# Substitutions in a nanobody against a Ciona death domain-containing protein

Target, a death domain-containing protein from Ciona (possibly one domain of it): MQEYVLIKMLRYAATKCPEDDFERICQKFKINGDDVTTIMSQEGKSFRDRLFKLFTIWRERQPVAPDVVQQKFIHAIDLVDLPRLVSQLRAITTYTKATRL

Starting nanobody (VHH): QVQLAESGGGLVQAGGSLRLSCAASGRISSNFLVGWFRQAPGKERDFVAGIFWSSGTEYYADSVKGRFTITRDNYKNTLYLQMDSLKPEDTAVYYCKGINFSRRSSEFDDVWGQGTLVTVSS

In silico complex, binder last:
């Protein structure tokens, strides 16, 4: 269940991030040369699809429980300086925790 | 809208140097990610080096680190690949590729150049 919420957060963020912030996202998510290879090799993919792939690559590198990854993701988005998106992502985590009970 | 044209390929002896150029035409945005790929005969295209146009942040494949240098010239809208200490395994067709994230289009600005051949003889 928490992994499903995490994937929804990654996709939501990929939908909402402005195109102009792509380089800052790469920097704050610590993208390396292999990741650039993956992103640049995608043919005919939308900005949103490429960004979702970037977030998925980042997620796969997080060797911690999904609920911890959710907070790490929100923190990384905060470092990009996207405060409205941070608020929206926090709302997703709060609502989901409330409905689990 | 952005078009890429490579030049500077040729025949060079092992240990030699070449500089490739990739001229970009059209509007280059602050979110232009551009780089070099290469394809040896019978192999898939491999990433060589990439650069964010605005910041100049560089990325390299491990196989070329310390030997190849990627740069760009904002005034000429040109990407360069300086290739030093060339080896026969660097023989390939070199392609320039760009992704322009700042353009809002139903067609994304994935752009390949046509390629330039580099042959490194032993």
């Amino acid at each position: 269940m928490q992994e499903y919420v995490l994937i929804k957060m990654l996709r939501y963020a990929a939908t909402k991030c402005p195109e102009d912030d792509f380089e800052r996202i790469c920097q704050k998510f610590k993208i390396n040369g292999d990741d650039v290879t993956t992103i640049m090799s995608q043919e005919g993919k939308s900005f949103r699809d490429r960004l979702f792939k970037l977030f998925t690559i980042w997620r796969e590198r997080q060797p911690v429980a999904p609920d911890v990854v959710q907070q790490k993701f929100i923190h990384a988005i905060d470092l990009v300086d996207l405060p409205r998106l941070v608020s929206q992502l926090r709302a997703i985590t709060t609502y989901t925790k409330a409905t689990r009970l | 809208q952005v078009q890429l044209a490579e030049s500077g390929g040729g025949l060079v002896q092992a240990g030699g140097s070449l500089r490739l150029s990739c001229a970009a035409s059209g509007r280059i945005s602050s979110n232009f990610l551009v780089g070099w790929f290469r394809q040896a005969p019978g192999k898939e295209r491999d990433f060589v080096a990439g650069i964010f146009w605005s910041s100049g942040t560089e990325y390299y494949a491990d196989s070329v680190k310390g030997r190849f240098t990627i740069t760009r010239d904002n005034y000429k809208n040109t990407l360069y690949l300086q290739m030093d200490s060339l080896k026969p395994e660097d023989t390939a067709v070199y392609y320039c590729k760009g992704i322009n994230f700042s353009r809002r289009s139903s067609e994304f600005d994935d752009v390949w150049g046509q390629g330039t051949l580099v042959t490194v003889s032993s």

The site combines helical and loop residues of the target. Its F22, C26, V36, M40 and F47 offer nonpolar surface, bordered by acidic E19, D20, E23 and E43 and basic R50. The nanobody meets it with all three CDR loops and part of its framework. Numbering runs sequentially along each chain, without an antibody scheme.

Every structure here is predicted, and every binding outcome is computed from those structures rather than measured. Each mutant is compared with the best design so far, initially the starting nanobody. Substitutions are always in the nanobody and carry forward only where stated.

Mutant 1. G35M changes a CDR1 glycine that grazes target M40, and D110N a CDR3 aspartate that forms a salt bridge with target R50 and hydrogen-bonds to the G44 backbone. Predicted affinity is much lower, and no reliable pose emerges. Methionine may crowd the interface and asparagine cannot keep the salt bridge, so either could be responsible.

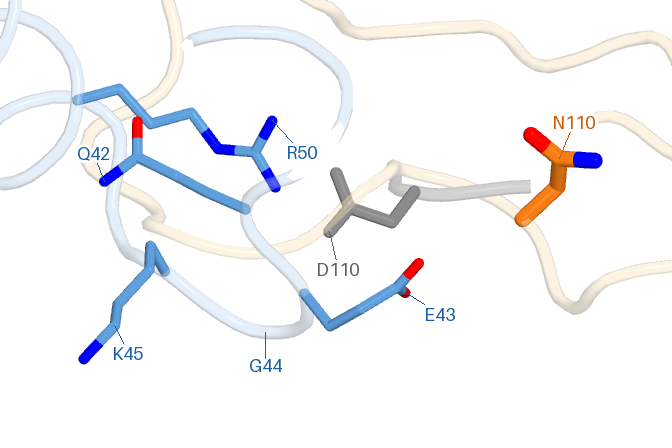
D110N overlaid on the earlier pose near target E43, G44 and R50, with the old side chain gray, the new one orange and target residues blue. Each close-up shows one of several predicted models, with close polar atoms joined by dashes; some don't hold up in repeat predictions, and the text doesn't count them.

Mutant 2. N31F replaces a CDR1 asparagine that hydrogen-bonds to the backbone of target E19. Predicted affinity is about the same. The phenylalanine finds no lasting partner and some CDR3 contacts drop away, including the D110 bond to target G44. The original hydrogen bond appears dispensable.

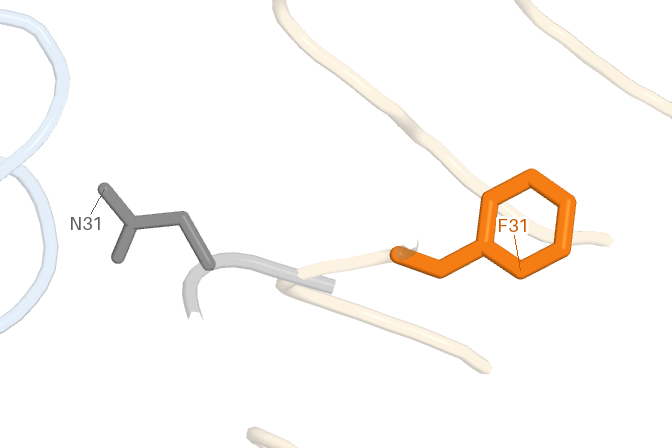
N31F, with the old nanobody overlaid on the new pose and no target residue close enough to draw.

Mutant 3. N31Y changes that asparagine again, L33F a CDR1 leucine lying against target M40, and F108Y a CDR3 phenylalanine against target K45, S46 and F47. There is little change in predicted affinity. The pose shifts: F33 still meets target M40, but neither tyrosine holds a contact. Nanobody F52 trades target C26 for V36 and M40, and K97 loses its salt bridge to target E43. Gains and losses may cancel.

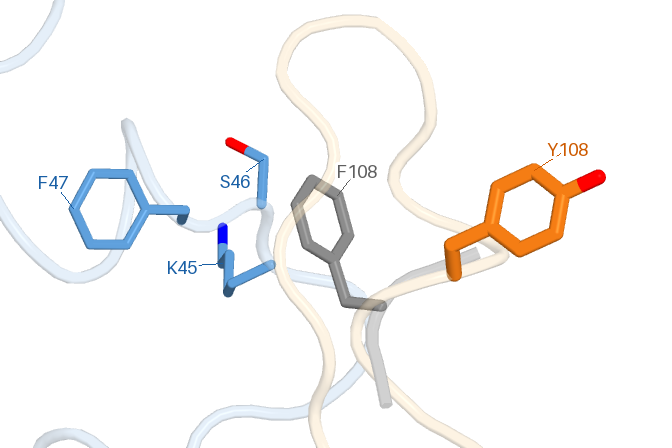
F108Y with target K45, S46 and F47.

Mutant 4. F52M and Y59R alter CDR2, where F52 covers target F22, E23 and C26 and Y59 meets target G33 and V36. D110E lengthens the partner of target R50. Predicted affinity is far lower, with no dependable model of the complex. Losing the aromatic rings could strip away nonpolar contact, though the longer acid may also fit poorly.

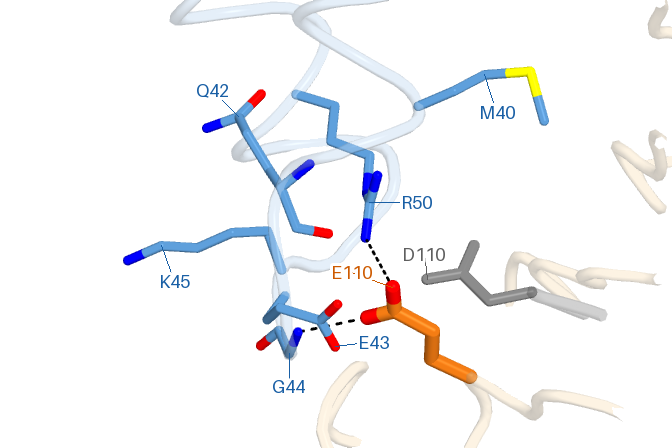
D110E with target M40, E43, G44 and R50.

Mutant 5. T57D replaces a CDR2 threonine at the edge of target E23 and Q27. Predicted affinity drops sharply, and the model cannot place the nanobody with confidence. Repulsion between the new carboxylate and target E23 is a likely cause.

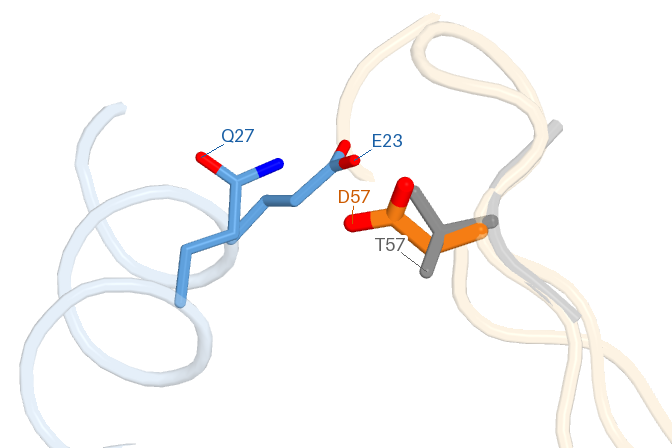
T57D overlaid on the earlier pose beside target E23 and Q27.

Mutant 6. S55E changes a CDR2 serine hydrogen-bonded to target E23. In CDR3, K97F replaces a lysine that lies along target M40, bonds to its backbone and pairs with E43, while R104H changes a residue with no lasting contact. The mutant has much lower predicted affinity and no trustworthy pose. An acid beside target E23 and the loss of the lysine are both plausible causes.

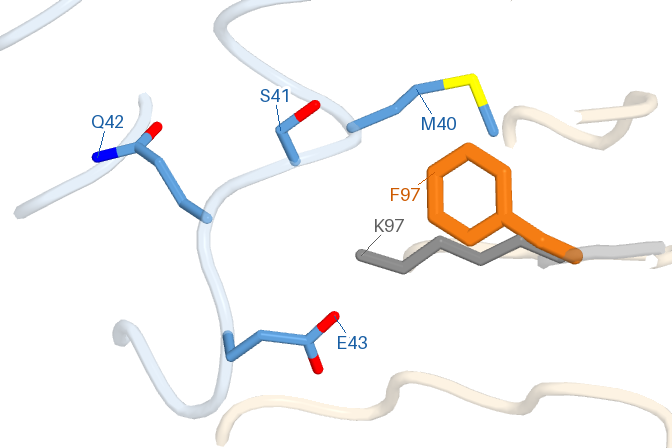
K97F overlaid on the earlier pose near target M40 and E43.

Mutant 7. F52K puts lysine in place of the ring covering target F22, E23 and C26. Predicted affinity is far lower, and the pose becomes uncertain. Although target E23 is nearby, a flexible charged chain is probably a poor cover for this largely nonpolar patch.

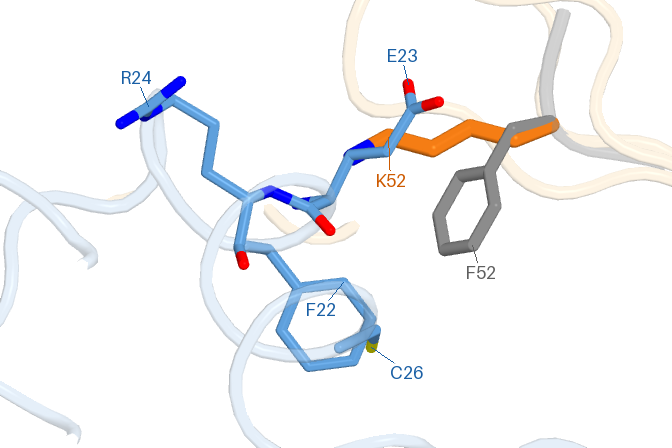
F52K overlaid on the earlier pose with target F22, E23 and C26.

Mutant 8. I99L, R103S and F108V all lie in CDR3. I99 touches target M40 and R50, R103 has no regular partner, and F108 meets target K45, S46 and F47. Predicted affinity is higher, and all three carry forward in the best design so far. L99 additionally reaches target I39, S103 brushes E19, and V108 keeps S46 and F47. The loop may sit more snugly, but no single substitution can be credited.

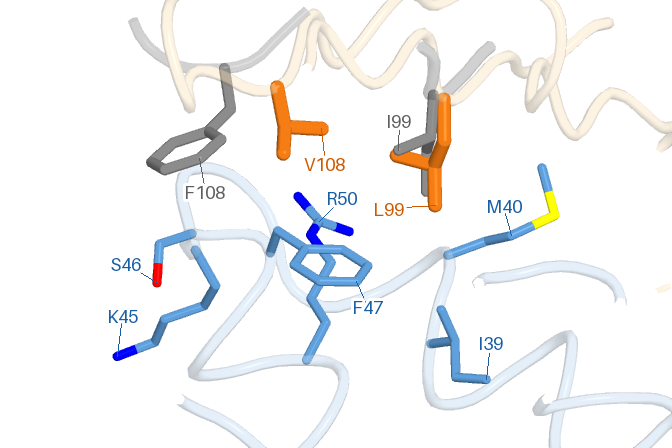
I99L and F108V with target I39, M40, S46, F47 and R50.

Mutant 9. E58T changes a CDR2 glutamate that makes no consistent target contact. Predicted affinity is essentially unchanged. Threonine also stays clear of the target, which probably explains the tolerance.

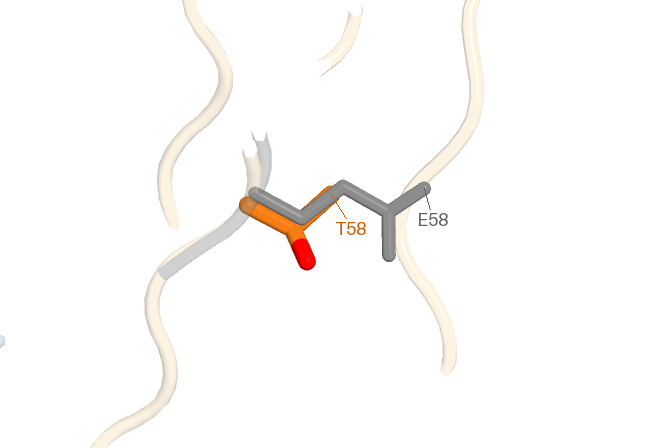
E58T, with no target residue close enough to draw.

Mutant 10. N31Y removes the side chain bonded to target E19, F52Y adds a hydroxyl to the ring over target F22, E23 and C26, and L99M replaces the leucine against target I39, M40 and R50. Predicted affinity is much lower, without a credible pose. Since mutant 3 tolerates N31Y, suspicion falls on the hydroxyl or the methionine, though neither is tested alone.

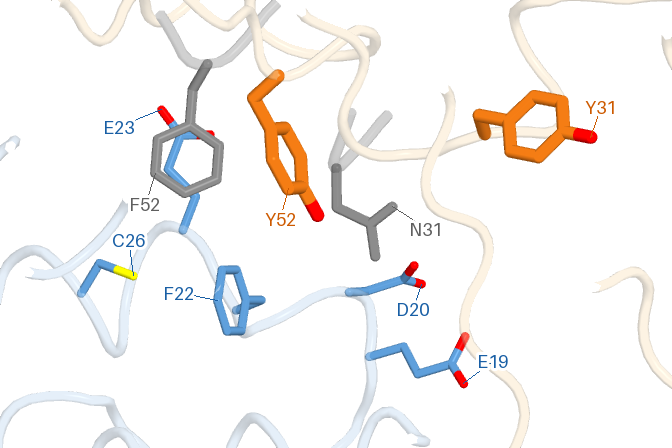
F52Y and N31Y with target E19, F22, E23 and C26.

Mutant 11. S106G removes a CDR3 side chain that just reaches target E19. Predicted affinity holds about level. The glycine backbone hydrogen-bonds to target E19, and nanobody L33 gains target V36, yet these additions bring no clear benefit.

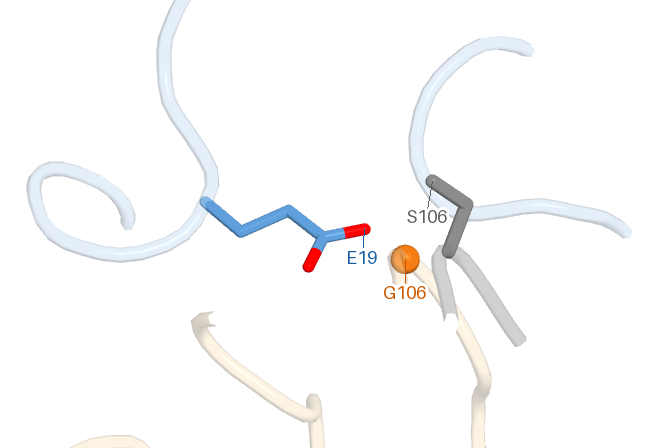
S106G with target E19.

Mutant 12. N100Q lengthens a CDR3 asparagine that has no persistent target contact. Predicted affinity is much higher, making this the best design so far, and Q100 is kept. The glutamine itself stays off the target. However, nanobody N31 and L33 now reach target F22, and D110 is no longer close to the like charge of target E43. The effect is probably indirect, perhaps through loop shape.

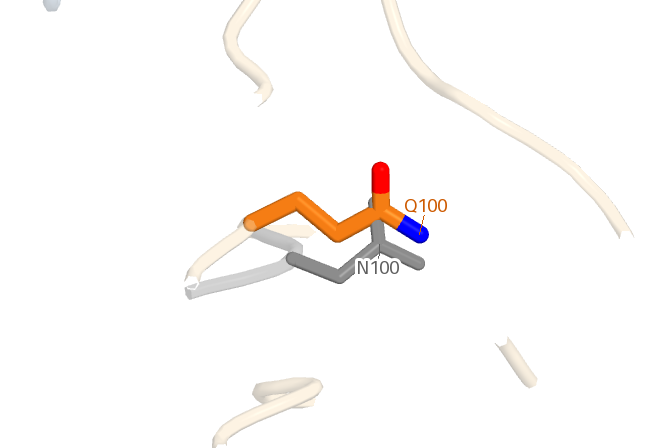
N100Q, with no target residue near enough to show.

Mutant 13. Y59R replaces a ring now against target I31, N32 and V36, K97L removes the lysine engaging target M40 and E43, and F101N replaces a CDR3 ring touching target E19, F22, F47 and R50. Predicted affinity falls steeply, and no convincing complex forms. The combination likely sacrifices both nonpolar contact and a salt bridge, in unknown shares.

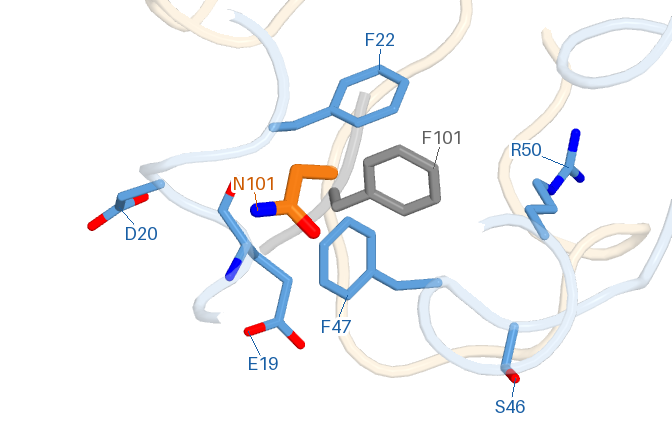
F101N overlaid on the earlier pose with target E19, F22, F47 and R50.

Mutant 14. F52K is tried on the current design, where the ring still covers target F22, E23 and C26. Again predicted affinity is far lower. This time a pose is available: lysine reaches target E23 and C26 but misses F22, which nanobody L33 also loses. This supports the idea that the ring matters for covering target F22.

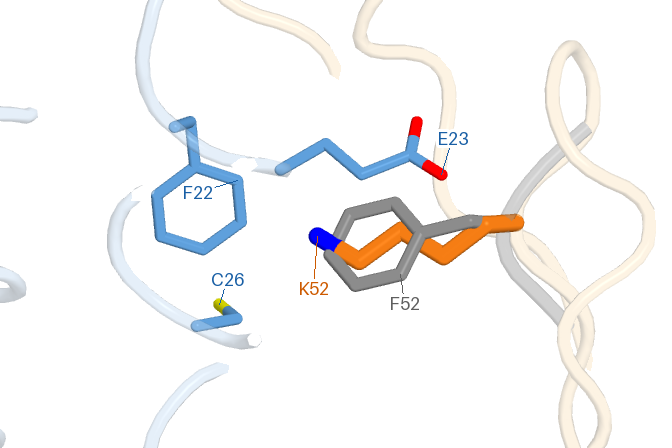
F52K with target F22, E23 and C26.

Mutant 15. D110F replaces the aspartate that pairs with target R50 and bonds to the G44 backbone. The result is much lower predicted affinity. Phenylalanine makes no stable contact, and nanobody L99 loses target M40. New contacts from nanobody E107 to target S46 and F47 apparently cannot replace the aspartate's anchoring.

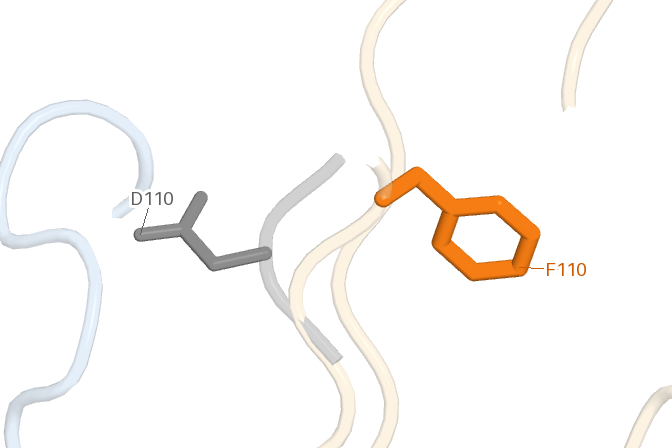
D110F, with the old nanobody overlaid on the new pose and no target residue within drawing range.

Mutant 16. L99V shortens the side chain against target I39, M40 and R50, and R104L changes an arginine without a regular partner. Predicted affinity hardly moves. V99 only skims target M40 and R50, and L104 remains unengaged, so close contact at position 99 seems not to be essential.

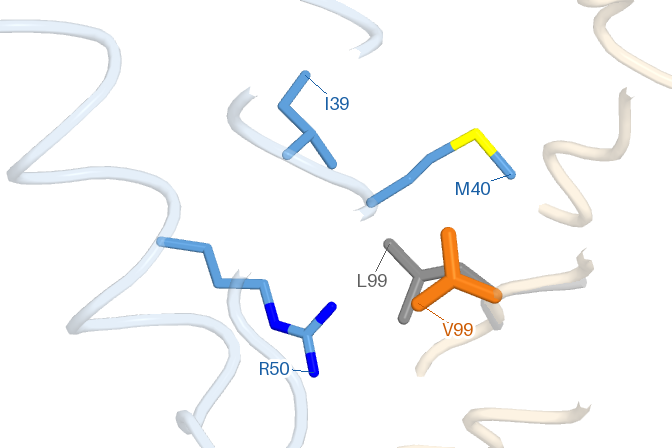
L99V with target I39, M40 and R50.

Mutant 17. V34M enlarges a CDR1 valine in marginal contact with target M40. Predicted affinity is lower. Methionine makes the same marginal contact, so the interface does not explain the decline.

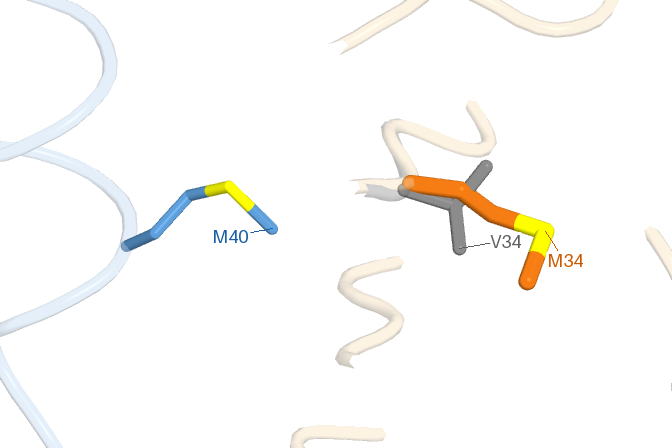
V34M with target M40.

Mutant 18. S55L replaces the serine hydrogen-bonded to target E23, and S102L a CDR3 serine that grazes target E19. Predicted affinity is higher, and both substitutions join the best design so far. L55 rests against target E23 and bonds to it through its own backbone, as G56 now does, while L102 has no lasting contact. Nanobody S30 gains a hydrogen bond to target D20. A better fit around target E23 may contribute, but the substitutions are not tested separately.

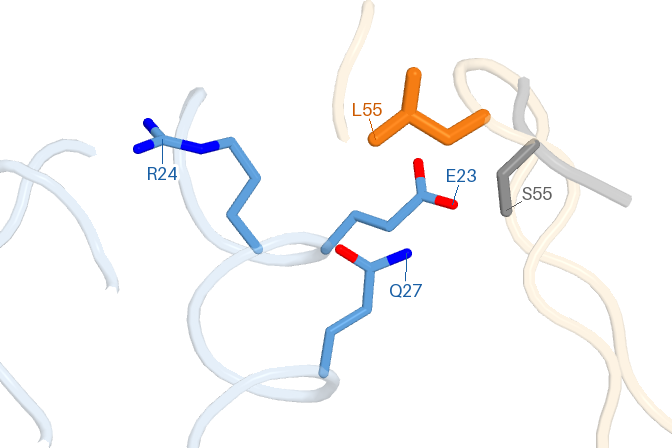
S55L with target E23, R24 and Q27.

Mutant 19. F52R replaces the ring over target F22, E23 and C26, and L55G removes the side chain against target E23. Predicted affinity is far lower. Arginine forms a salt bridge with target E23 but misses F22, which nanobody L33 loses too, and G55 scarcely reaches E23. The charge pair seems unable to make up for the lost nonpolar contact.

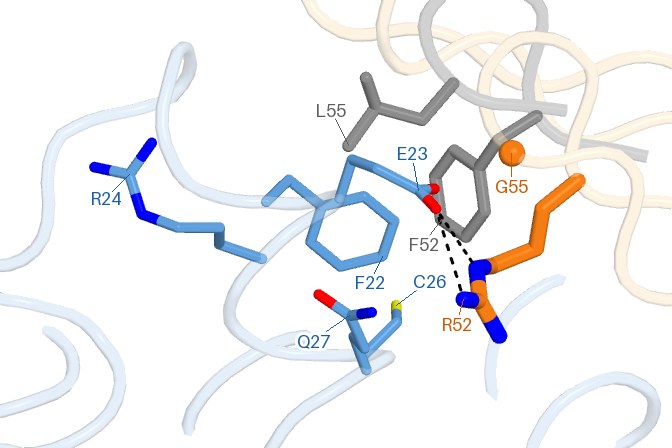
F52R and L55G with target F22, E23, C26 and Q27.

The best design overall is mutant 18, carrying S55L, I99L, N100Q, S102L, R103S and F108V. Its predicted affinity is much higher than the starting nanobody's, and its interface is modelled with confidence.

Final sequence: QVQLAESGGGLVQAGGSLRLSCAASGRISSNFLVGWFRQAPGKERDFVAGIFWSLGTEYYADSVKGRFTITRDNYKNTLYLQMDSLKPEDTAVYYCKGLQFLSRSSEVDDVWGQGTLVTVSS

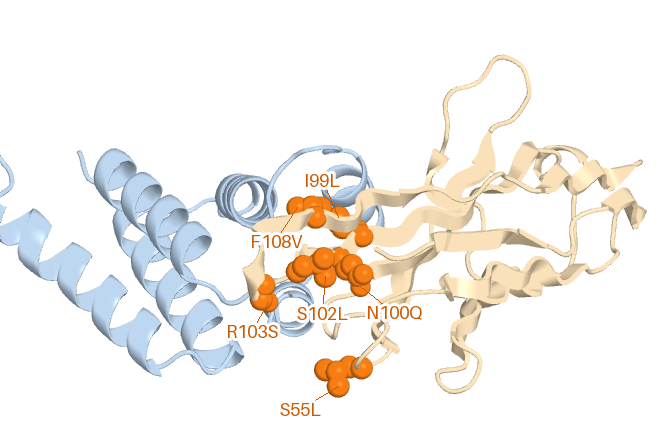
The final complex, with the target pale blue, the nanobody pale orange and side chains that differ from the start as orange spheres.

The predictions favor nonpolar cover for the middle of this site. Nanobody F52 and F101 both meet target F22, and L33, F37 and L99 gather around target M40, while F47 and Y59 lie against target V36. Phenylalanine is the best-supported choice at position 52, where lysine alone sharply lowers predicted affinity. Position 99 seems to accept several branched aliphatic residues. Support for F101 and Y59 is less direct, since they change only in combinations.

At the rim, the predictions favor aspartate at nanobody 110 for target R50 and, less directly, lysine at 97 for target E43. Target E23 suits neutral neighbors, with L55 and T57 supplying surface contact and hydrogen bonds. Glutamine at nanobody 100 is strongly favored despite having no direct contact, whereas positions 31, 58 and 106 tolerate the single changes tried. The models argue against an acid beside target E23, a positive charge replacing nanobody F52, a ring replacing D110, and methionine at position 34.